# Stepwise mutation of a nanobody against 16S rRNA aminocarboxypropyltransferase

The target was 16S rRNA aminocarboxypropyltransferase from *Methanothermobacter thermautotrophicus*.

Target sequence: MKIVVYHAEECDRKKCTSLKLGRKGKFKIVSSLNQLPRGALVLNPFSEKAVSPEDRDMVLRRGIAALDCSWKKVKKSSVIFQTARNHRSLPFLVAANPTNYGKPCILSTAEAVAATLYIVGLKDIASDIMSYFKWGPHFLDLNRELLEAYSRAENSLEVVEIQKKFIGG

Starting nanobody, numbered sequentially rather than by an antibody scheme: QVQLQESGGGLVQPGGSLRLSCAASGFTFSTVLDYWVRQAPEKGLEWVSTISRISGSTYYKDSVKGRFTVSRDNAKNTLYLQMNSLKPEDAAQYYCARAGIDPDTGLNVQYRGQGTQVTVSS

This is the structural model for those sequences.
């Protein structure tokens, strides 16, 4: 099972979670969107379809692709949009990575990949990925109730219904 | 300016009780849930309890279930954690936190307070 991350050179290399996991051999880091596996689950925060347990076979057979850059900079002609049916967003989860409080806090790339793996039932792999960060195991503990509930869903629509029960609306 | 201010920590004997308070101010985003996390020396943050602001549902880490009660007072914009039957393993810096959705950007936002220390000693 492959985890491939597109990394644009604009981020701080010392703080980038995807580059750390690349150096540890857990992620494959690529510098071109054409190098992403075409059949993989693509983590896209703008996707209307949430990750769900139905995605397990796609993840096992085709892997996970993520972009370590702004999606607004991705050209509409990019090959990544040829597989838009494989794009997924994550349901609500609480970030554990270190950040300045009082500012917007989002999941790191490592957290996003681990959450995807957890939701599709690959919990040991999710734990392994998070183990490379001192804060990593606490990401899973902090979100355990949410992640367990999402991992028991049948499909994306049920993941959204579960999310609504925790956050309302 | 967003602020979360914890209070009510202190030194307590095993089996004792404390009530933590968290006063919130300056929030402009839609708060979805409030929660408590804690951090003991040489450990990472550990989730303790959550309360949904919309549904009122409460959730607890297994090790505190039955001993801790999370609640809130909307009129005072204050979150509480009632901690009973305290054990040495409960000693930590306790932080309140608030998560929601920024209506201008649609982003998930999370804020944590500065913390209050709970010490349990025989």
């Amino acid at each position: 099972m492959k985890i491939v991350v597109y990394h644009a050179e604009e981020c701080d290399r010392k703080k980038c979670t995807s580059l750390k996991l690349g150096r540890k051999g857990k992620f494959k880091i690529v510098s071109s969107l054409n190098q992403l596996p075409r059949g993989a689950l693509v983590l896209n925060p703008f996707s209307e379809k949430a990750v769900s347990p139905e995605d397990r076979d796609m993840v096992l057979r085709r892997g996970i692709a993520a972009l370590d850059c702004s999606w607004k900079k991705v050209k509409k002609s990019s090959v990544i949009f040829q597989t838009a049916r494989n794009h997924r967003s994550l349901p609500f989860l609480v970030a554990a990575n270190p950040t300045n409080y009082g500012k917007p806090c989002i999941l790191s790339t490592a957290e996003a990949v681990a959450a995807t793996l957890y939701i599709v039932g690959l919990k040991d792999i999710a734990s392994d990925i998070m183990s490379y960060f001192k804060w990593g195991p606490h990401f899973l503990d902090l979100n355990r109730e949410l992640l367990e509930a999402y991992s028991r869903a049948e499909n994306s629509l049920e993941v959204v219904e579960i999310q609504k029960k925790f956050i309302g609306g | 300016q967003v602020q979360l201010q914890e209070s009510g920590g202190g030194l307590v004997q095993p089996g004792g009780s404390l009530r933590l308070s968290c006063a919130a101010s300056g929030f402009t985003f839609s708060t979805v849930l409030d929660y408590w996390v804690r951090q003991a020396p040489e450990k990472g943050l550990e989730w303790v309890s959550t309360i949904s602001r919309i549904s009122g549902s409460t959730y607890y880490k297994d090790s505190v279930k039955g001993r801790f009660t999370v609640s809130r007072d909307n009129a005072k914009n204050t979150l509480y954690l009632q901690m009973n039957s305290l054990k040495p393993e409960d000693a930590a810096q306790y932080y309140c936190a608030r998560a929601g959705i920024d209506p201008d950007t649609g982003l998930n936002v999370q804020y944590r307070g500065q913390g209050t220390q709970v010490t349990v000693s025989s």

All structures and outcomes described here are model predictions, not experimental findings.

## 1. Y59K and A99Y

The calculation was indifferent to Y59K with A99Y, so the starting design was retained. Binder Y59 had rested against target E145 and F166; lysine kept the F166 contact and formed a salt bridge with E145. Binder Y99 met target F92, as alanine had. The pose shifted and binder Q110 lost its hydrogen bond to the target A95 backbone, possibly offsetting the gains.

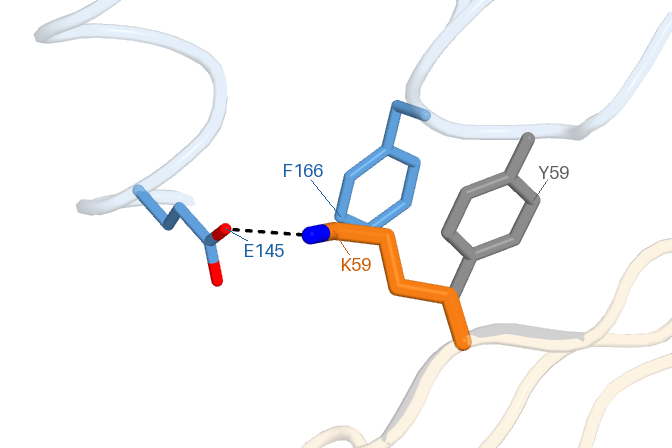
Y59K near target E145 and F166 (blue), with the old side chain in gray, the new in orange and the old binder overlaid on the new pose. Dashes in these pictures mark polar contacts in a single prediction; a bond that most other predictions lack is treated as absent in the text.

## 2. N108F and Y111L

N108F with Y111L was computed to be probably unfavorable and was dropped. In a shifted pose, binder F108 reached target P91 as well as F92, while binder L111 added target K103 and P104 to the existing G102 contact. These broader CDR3 contacts did not explain the apparent setback.

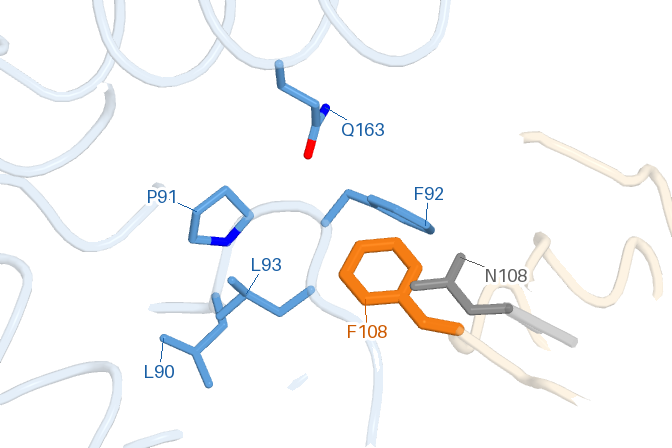
N108F among target L90, P91, F92, L93 and Q163.

## 3. L33M and I101R

L33M with I101R was strongly favored by the calculation and became the best design so far. As the pose shifted, binder residue 33 in CDR1 moved from target F92 to V94. In CDR3, R101 lay against target I167, whereas isoleucine had lacked a steady partner. Binder S30 also reached I167, and the binder W47 backbone hydrogen-bonded to target H138. The longer, flexible side chains may have seated the nanobody better, but neither could be credited alone.

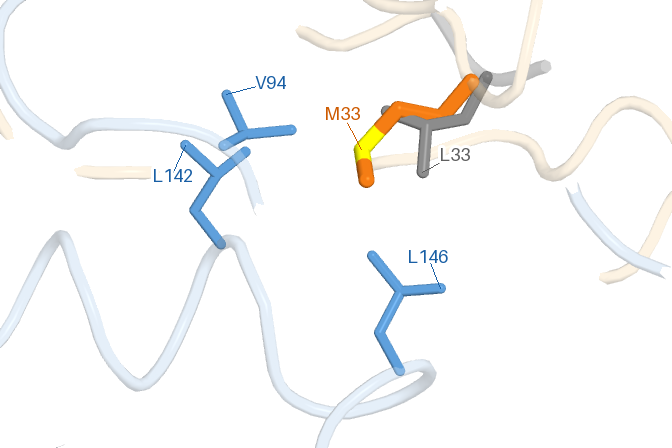
L33M near target V94, L142 and L146, with the old binder overlaid on the new pose.

## 4. I54S

The calculation disfavored I54S in CDR2, and the variant was set aside. Serine still contacted target F166, as isoleucine had, but binder S30 lost target I167. New polar contacts, including a salt bridge from binder K61 to target D141, perhaps failed to make up for a smaller nonpolar surface beside F166.

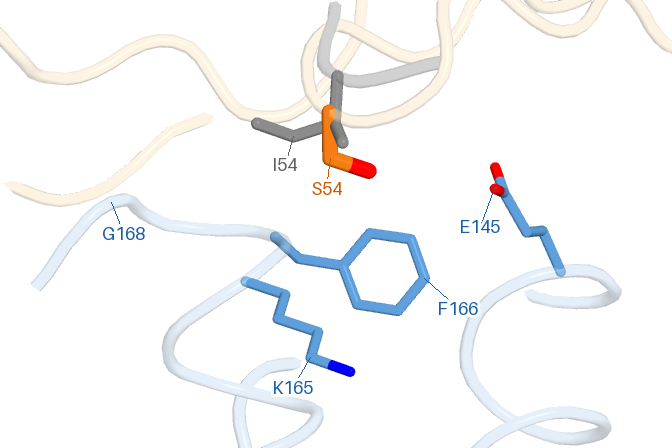
I54S beside target E145, K165, F166 and G168.

## 5. S30F and T31E

Combining S30F and T31E in CDR1 was computed to be highly unfavorable, and neither was kept. Binder S30 had contacted target I167, and binder T31 had grazed target F166. The nanobody now adopted a different pose in which neither replacement had a steady partner, suggesting that the added bulk or charge did not suit the earlier arrangement.

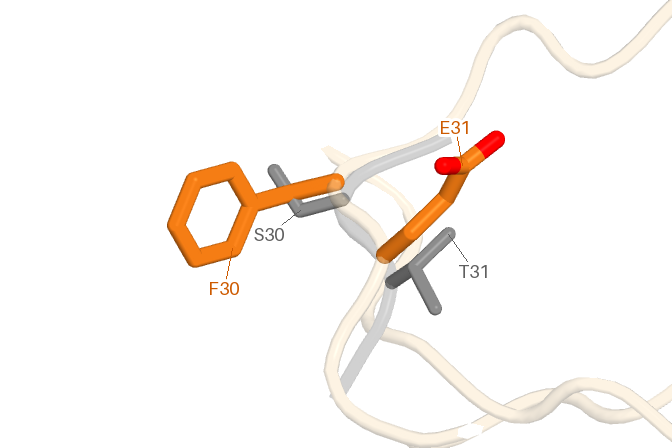
S30F and T31E, with the old binder overlaid on the new pose and no target residue close enough to draw.

## 6. S30R and I54S

S30R with I54S was computed to be neutral, leaving the best design so far unchanged. The contacts of binder S30 with target I167 and binder I54 with target F166 both became glancing. Elsewhere, binder W47 gained target R144 but lost its hydrogen bond to H138, and binder R101 reached target F92. Since I54S alone had been unfavorable, S30R appeared to compensate, perhaps indirectly.

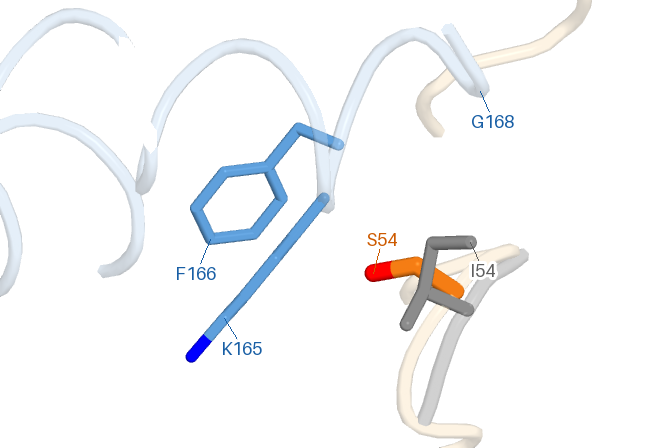
I54S near target K165, F166 and G168.

## 7. I54E and G100Y

The calculation strongly disfavored I54E with G100Y, and the pair was discarded. Binder residue 54 moved from target F166 to G168, while binder Y100, despite its ring, only brushed target F92 as glycine had. The shifted pose separated binder S30 and R101 from target I167, and binder V32 from target F166. Loosening the hold on this hydrophobic pair plausibly outweighed the new polar contacts elsewhere.

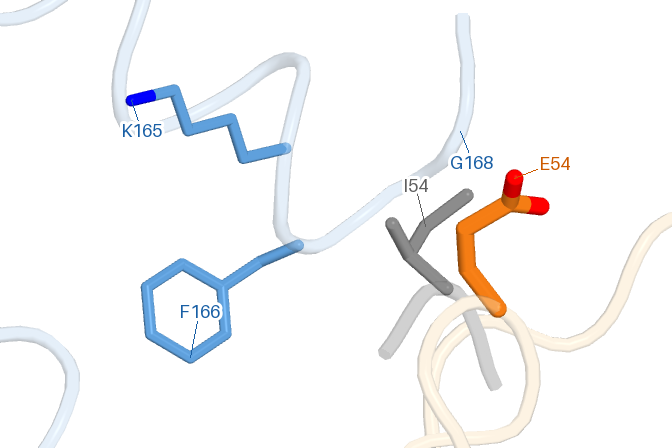
I54E near target K165, F166 and G168, with the old binder overlaid on the new pose.

## 8. S52K

On its own, S52K in CDR2 was computed to be very unfavorable and was not adopted. Serine had scarcely reached target E145; lysine formed a salt bridge with it and contacted F166. However, binder V32 and I54 lost F166, and binder S30 lost target I167. The long, charged side chain seemed to gain its partners at the expense of neighboring packing.

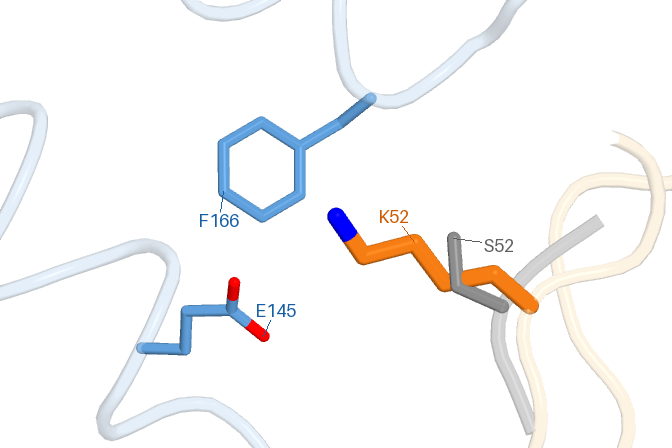
S52K beside target E145 and F166, with the old binder overlaid on the new pose.

## 9. S30I and T31W

S30I with T31W was heavily disfavored by the calculation and went no further. The small original residues had lain by target I167 and F166, but this variant could not be placed reliably, so no new contacts could explain the result. As in variant 5, this part of CDR1 may have lacked room for an aromatic ring.

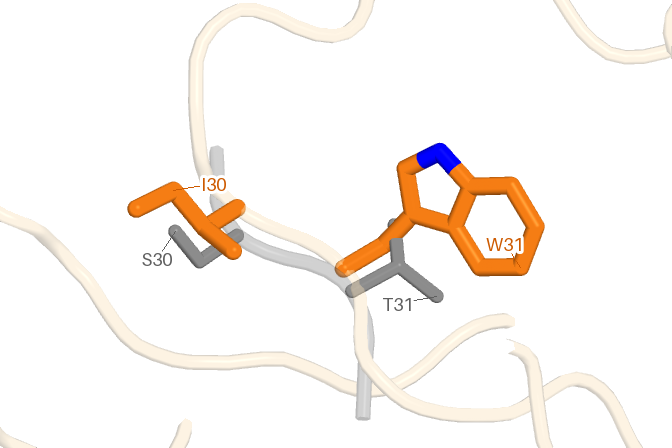
S30I and T31W, with the old binder overlaid on the new pose and no target residue near enough to show.

## 10. Y59N and Q110F

A large computed penalty ruled out Y59N with Q110F. Binder Y59 had hydrogen-bonded to target E145 and lain against it, whereas the shorter asparagine hardly reached it. Binder F110 contacted target V94 and C105, but gave up glutamine's hydrogen bond to the A95 backbone. It also took over the backbone pairing with C105 from binder N108. Either mutation could have been responsible.

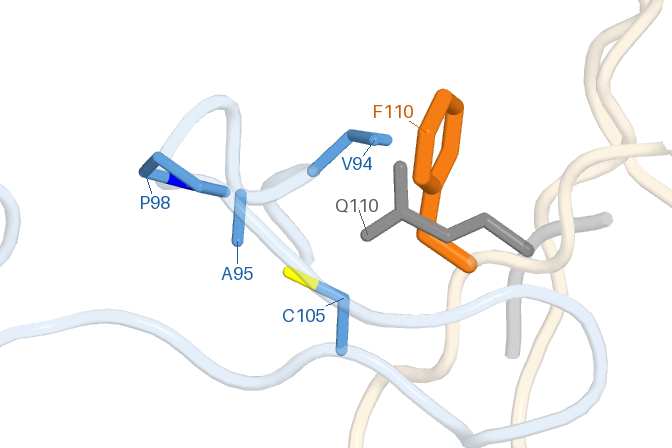
Q110F among target V94, A95, P98 and C105.

## 11. T31V and I54S

The calculation slightly favored T31V with I54S, making this the best design so far. Binder V31 skimmed target F166 just as threonine had, and binder S54 traded isoleucine's packing against F166 for light contact with target E145, K165 and F166. Comparison with I54S alone pointed to valine, similar in size to threonine but nonpolar, as the helpful change. The contacts did not show why.

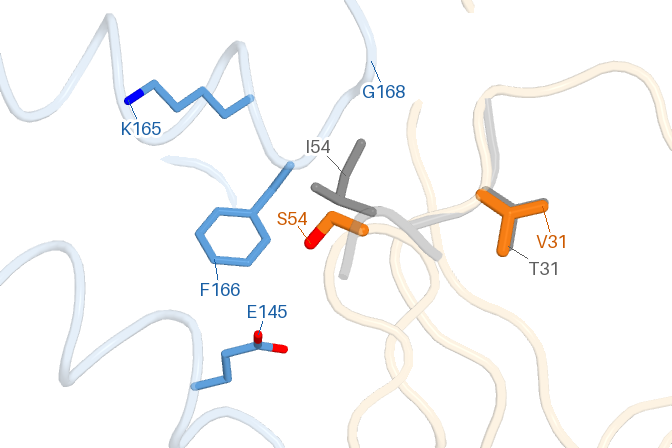
I54S and T31V with target E145, K165, F166 and G168.

## 12. S52L and N108V

S52L with N108V made no appreciable computed difference and was not carried forward. Binder S52, which by now hydrogen-bonded to target E145, gave way to a leucine against F166. Binder V108 kept asparagine's contact with target F92 and backbone pairing with C105, and added packing against C105. The nonpolar gains may have balanced the lost hydrogen bond.

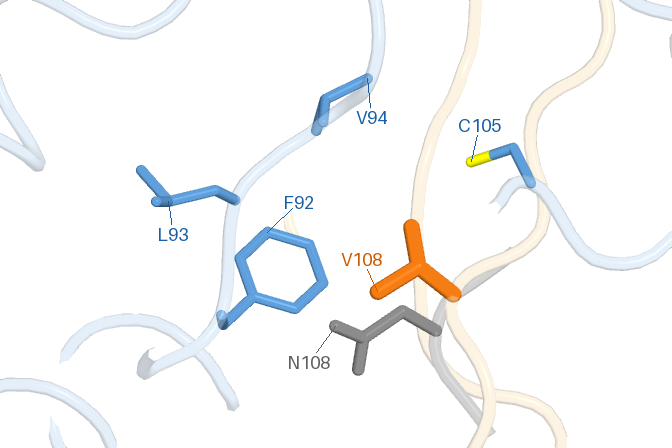
N108V beside target F92, L93, V94 and C105.

## 13. S52F

S52F was computed to be favorable and was incorporated into the best design so far. In place of serine's hydrogen bond to target E145, the ring lay against E145, L146 and F166. Binder L45 gained target H138 and binder K61 formed a salt bridge with target D141, while binder S30 and M33 lost target I167 and L146, respectively. Phenylalanine probably filled the largely nonpolar space between these helical residues more fully than lysine or leucine had.

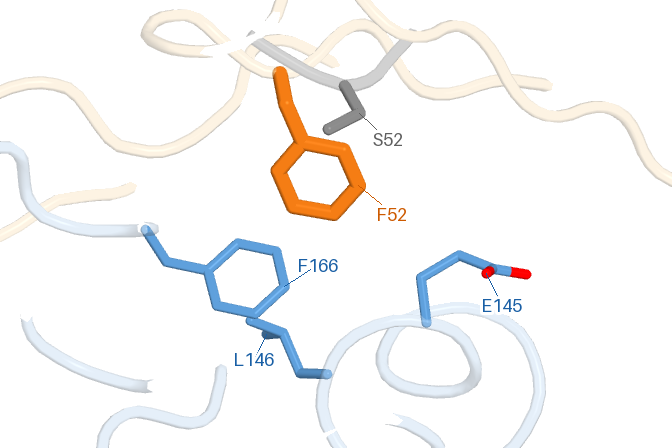
S52F against target E145, L146 and F166.

## 14. R101Y and Q110R

R101Y with Q110R was disfavored by the calculation and rejected. Tyrosine preserved the contact with target I167 but lost arginine's hydrogen bond to Q163. Binder R110 kept the bond to target A95 and added others to N97, T99 and G102. Meanwhile, binder V37 and L45 left target H138, and binder K65 approached the like-charged target R144. These framework changes may have outweighed the richer hydrogen bonding.

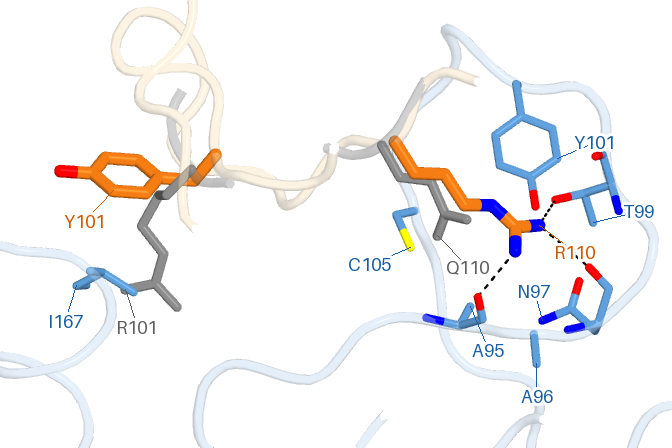
Q110R and R101Y with target residues including A95, N97, T99, Y101, C105 and I167.

## 15. M33L and Q110G

The calculation neither favored nor disfavored M33L with Q110G, so the best design so far stood. Binder residue 33 kept target V94 and exchanged L142 for F92. Glycine lost the side-chain hydrogen bond to target A95 but paired with the C105 backbone, and binder Y111 gained target K103 and P104. Neither methionine nor glutamine therefore appeared indispensable.

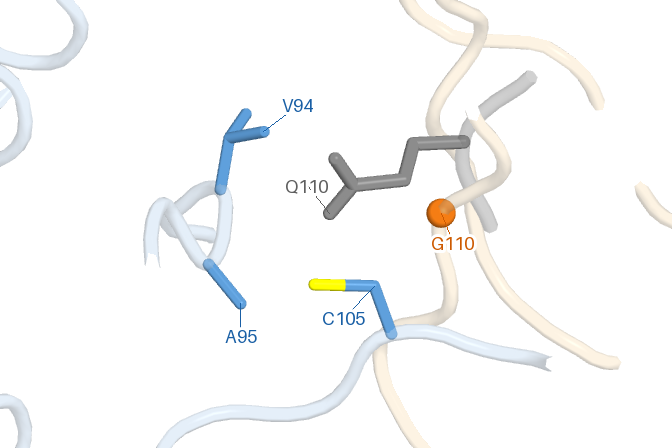
Q110G near target V94, A95 and C105.

## 16. V32I and Y59L

Together, V32I and Y59L were computed to be highly unfavorable, and both were dropped. Binder V32 had touched target F92, F166 and I167; the larger isoleucine lost F166. Binder L59 still met target E145, but binder F52 no longer did, and binder R101 lost its hydrogen bond to target Q163. A disturbed fit at position 32 or the removal of tyrosine, as in variant 10, could have been the cause.

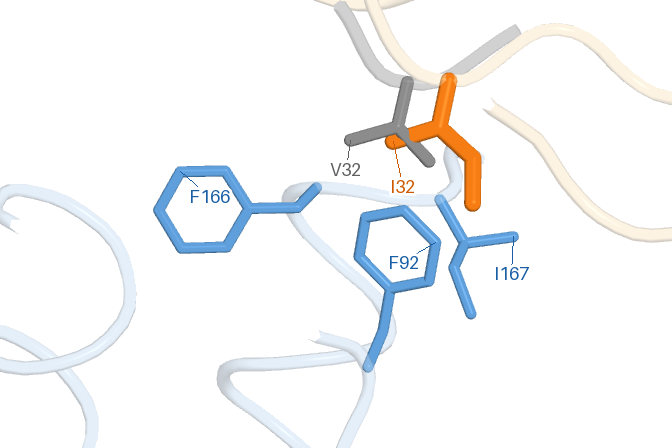
V32I among target F92, F166 and I167.

## 17. R101I and N108L

R101I with N108L left the computed outcome essentially unchanged and was not retained. Binder I101 lost the hydrogen bond to target Q163 but kept I167 and added F92. Binder L108 preserved asparagine's contacts and spread over target V94, A95 and C105. These gains were perhaps offset by losses elsewhere, including the contact of binder V32 with target F166.

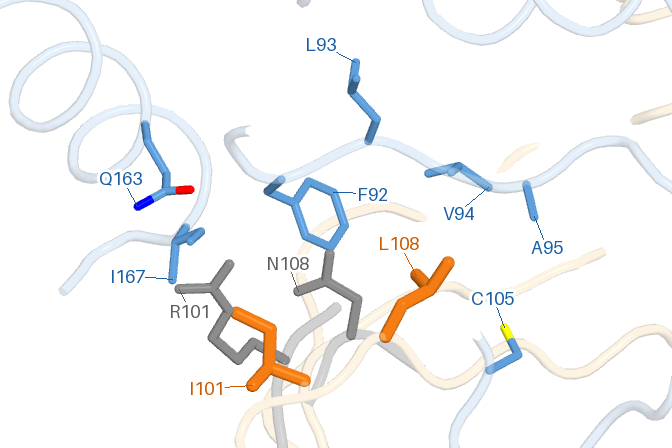
N108L and R101I with target residues including F92, V94, A95, C105, Q163 and I167.

## Final design and predicted preferences

The best design overall was variant 13, which carried T31V, L33M, S52F, I54S and I101R. The calculation strongly favored it over the start, and its interface was predicted with confidence.

Final sequence: QVQLQESGGGLVQPGGSLRLSCAASGFTFSVVMDYWVRQAPEKGLEWVSTIFRSSGSTYYKDSVKGRFTVSRDNAKNTLYLQMNSLKPEDAAQYYCARAGRDPDTGLNVQYRGQGTQVTVSS

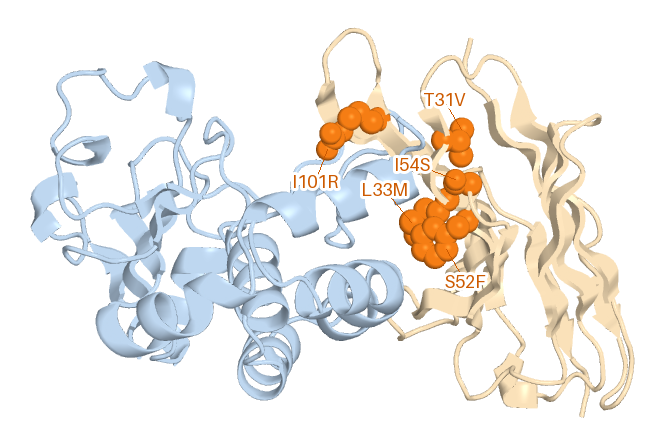
The final complex, with the target in pale blue, the binder in pale orange and side chains differing from the start as orange spheres.

The predictions favored nonpolar coverage of target F92, V94, L142, L146, F166 and I167. The binder supplied this through a compact valine at 32, a flexible methionine at 33 and, most clearly, an aromatic ring at 52. Binder R101 combined packing against I167 with a hydrogen bond to target Q163, although isoleucine there, like leucine at 33, was tolerated alongside a second mutation.

Around this core, the favored arrangement placed binder Y59 against target E145, and framework V37, L45, W47 and K61 along the target helix bearing H138 and D141. Binder position 108 paired with target C105 through its backbone and accepted asparagine, valine or leucine, while binder Q110 hydrogen-bonded to the target A95 backbone.

The predictions argued against lysine at binder position 52. Less directly, because the mutations came in pairs, they also argued against aromatic residues at 30 or 31, glutamate at 31 or 54, and shorter replacements for Y59. Extra salt bridges and hydrogen bonds did not reliably help, especially when packing against target F166 and I167 was lost.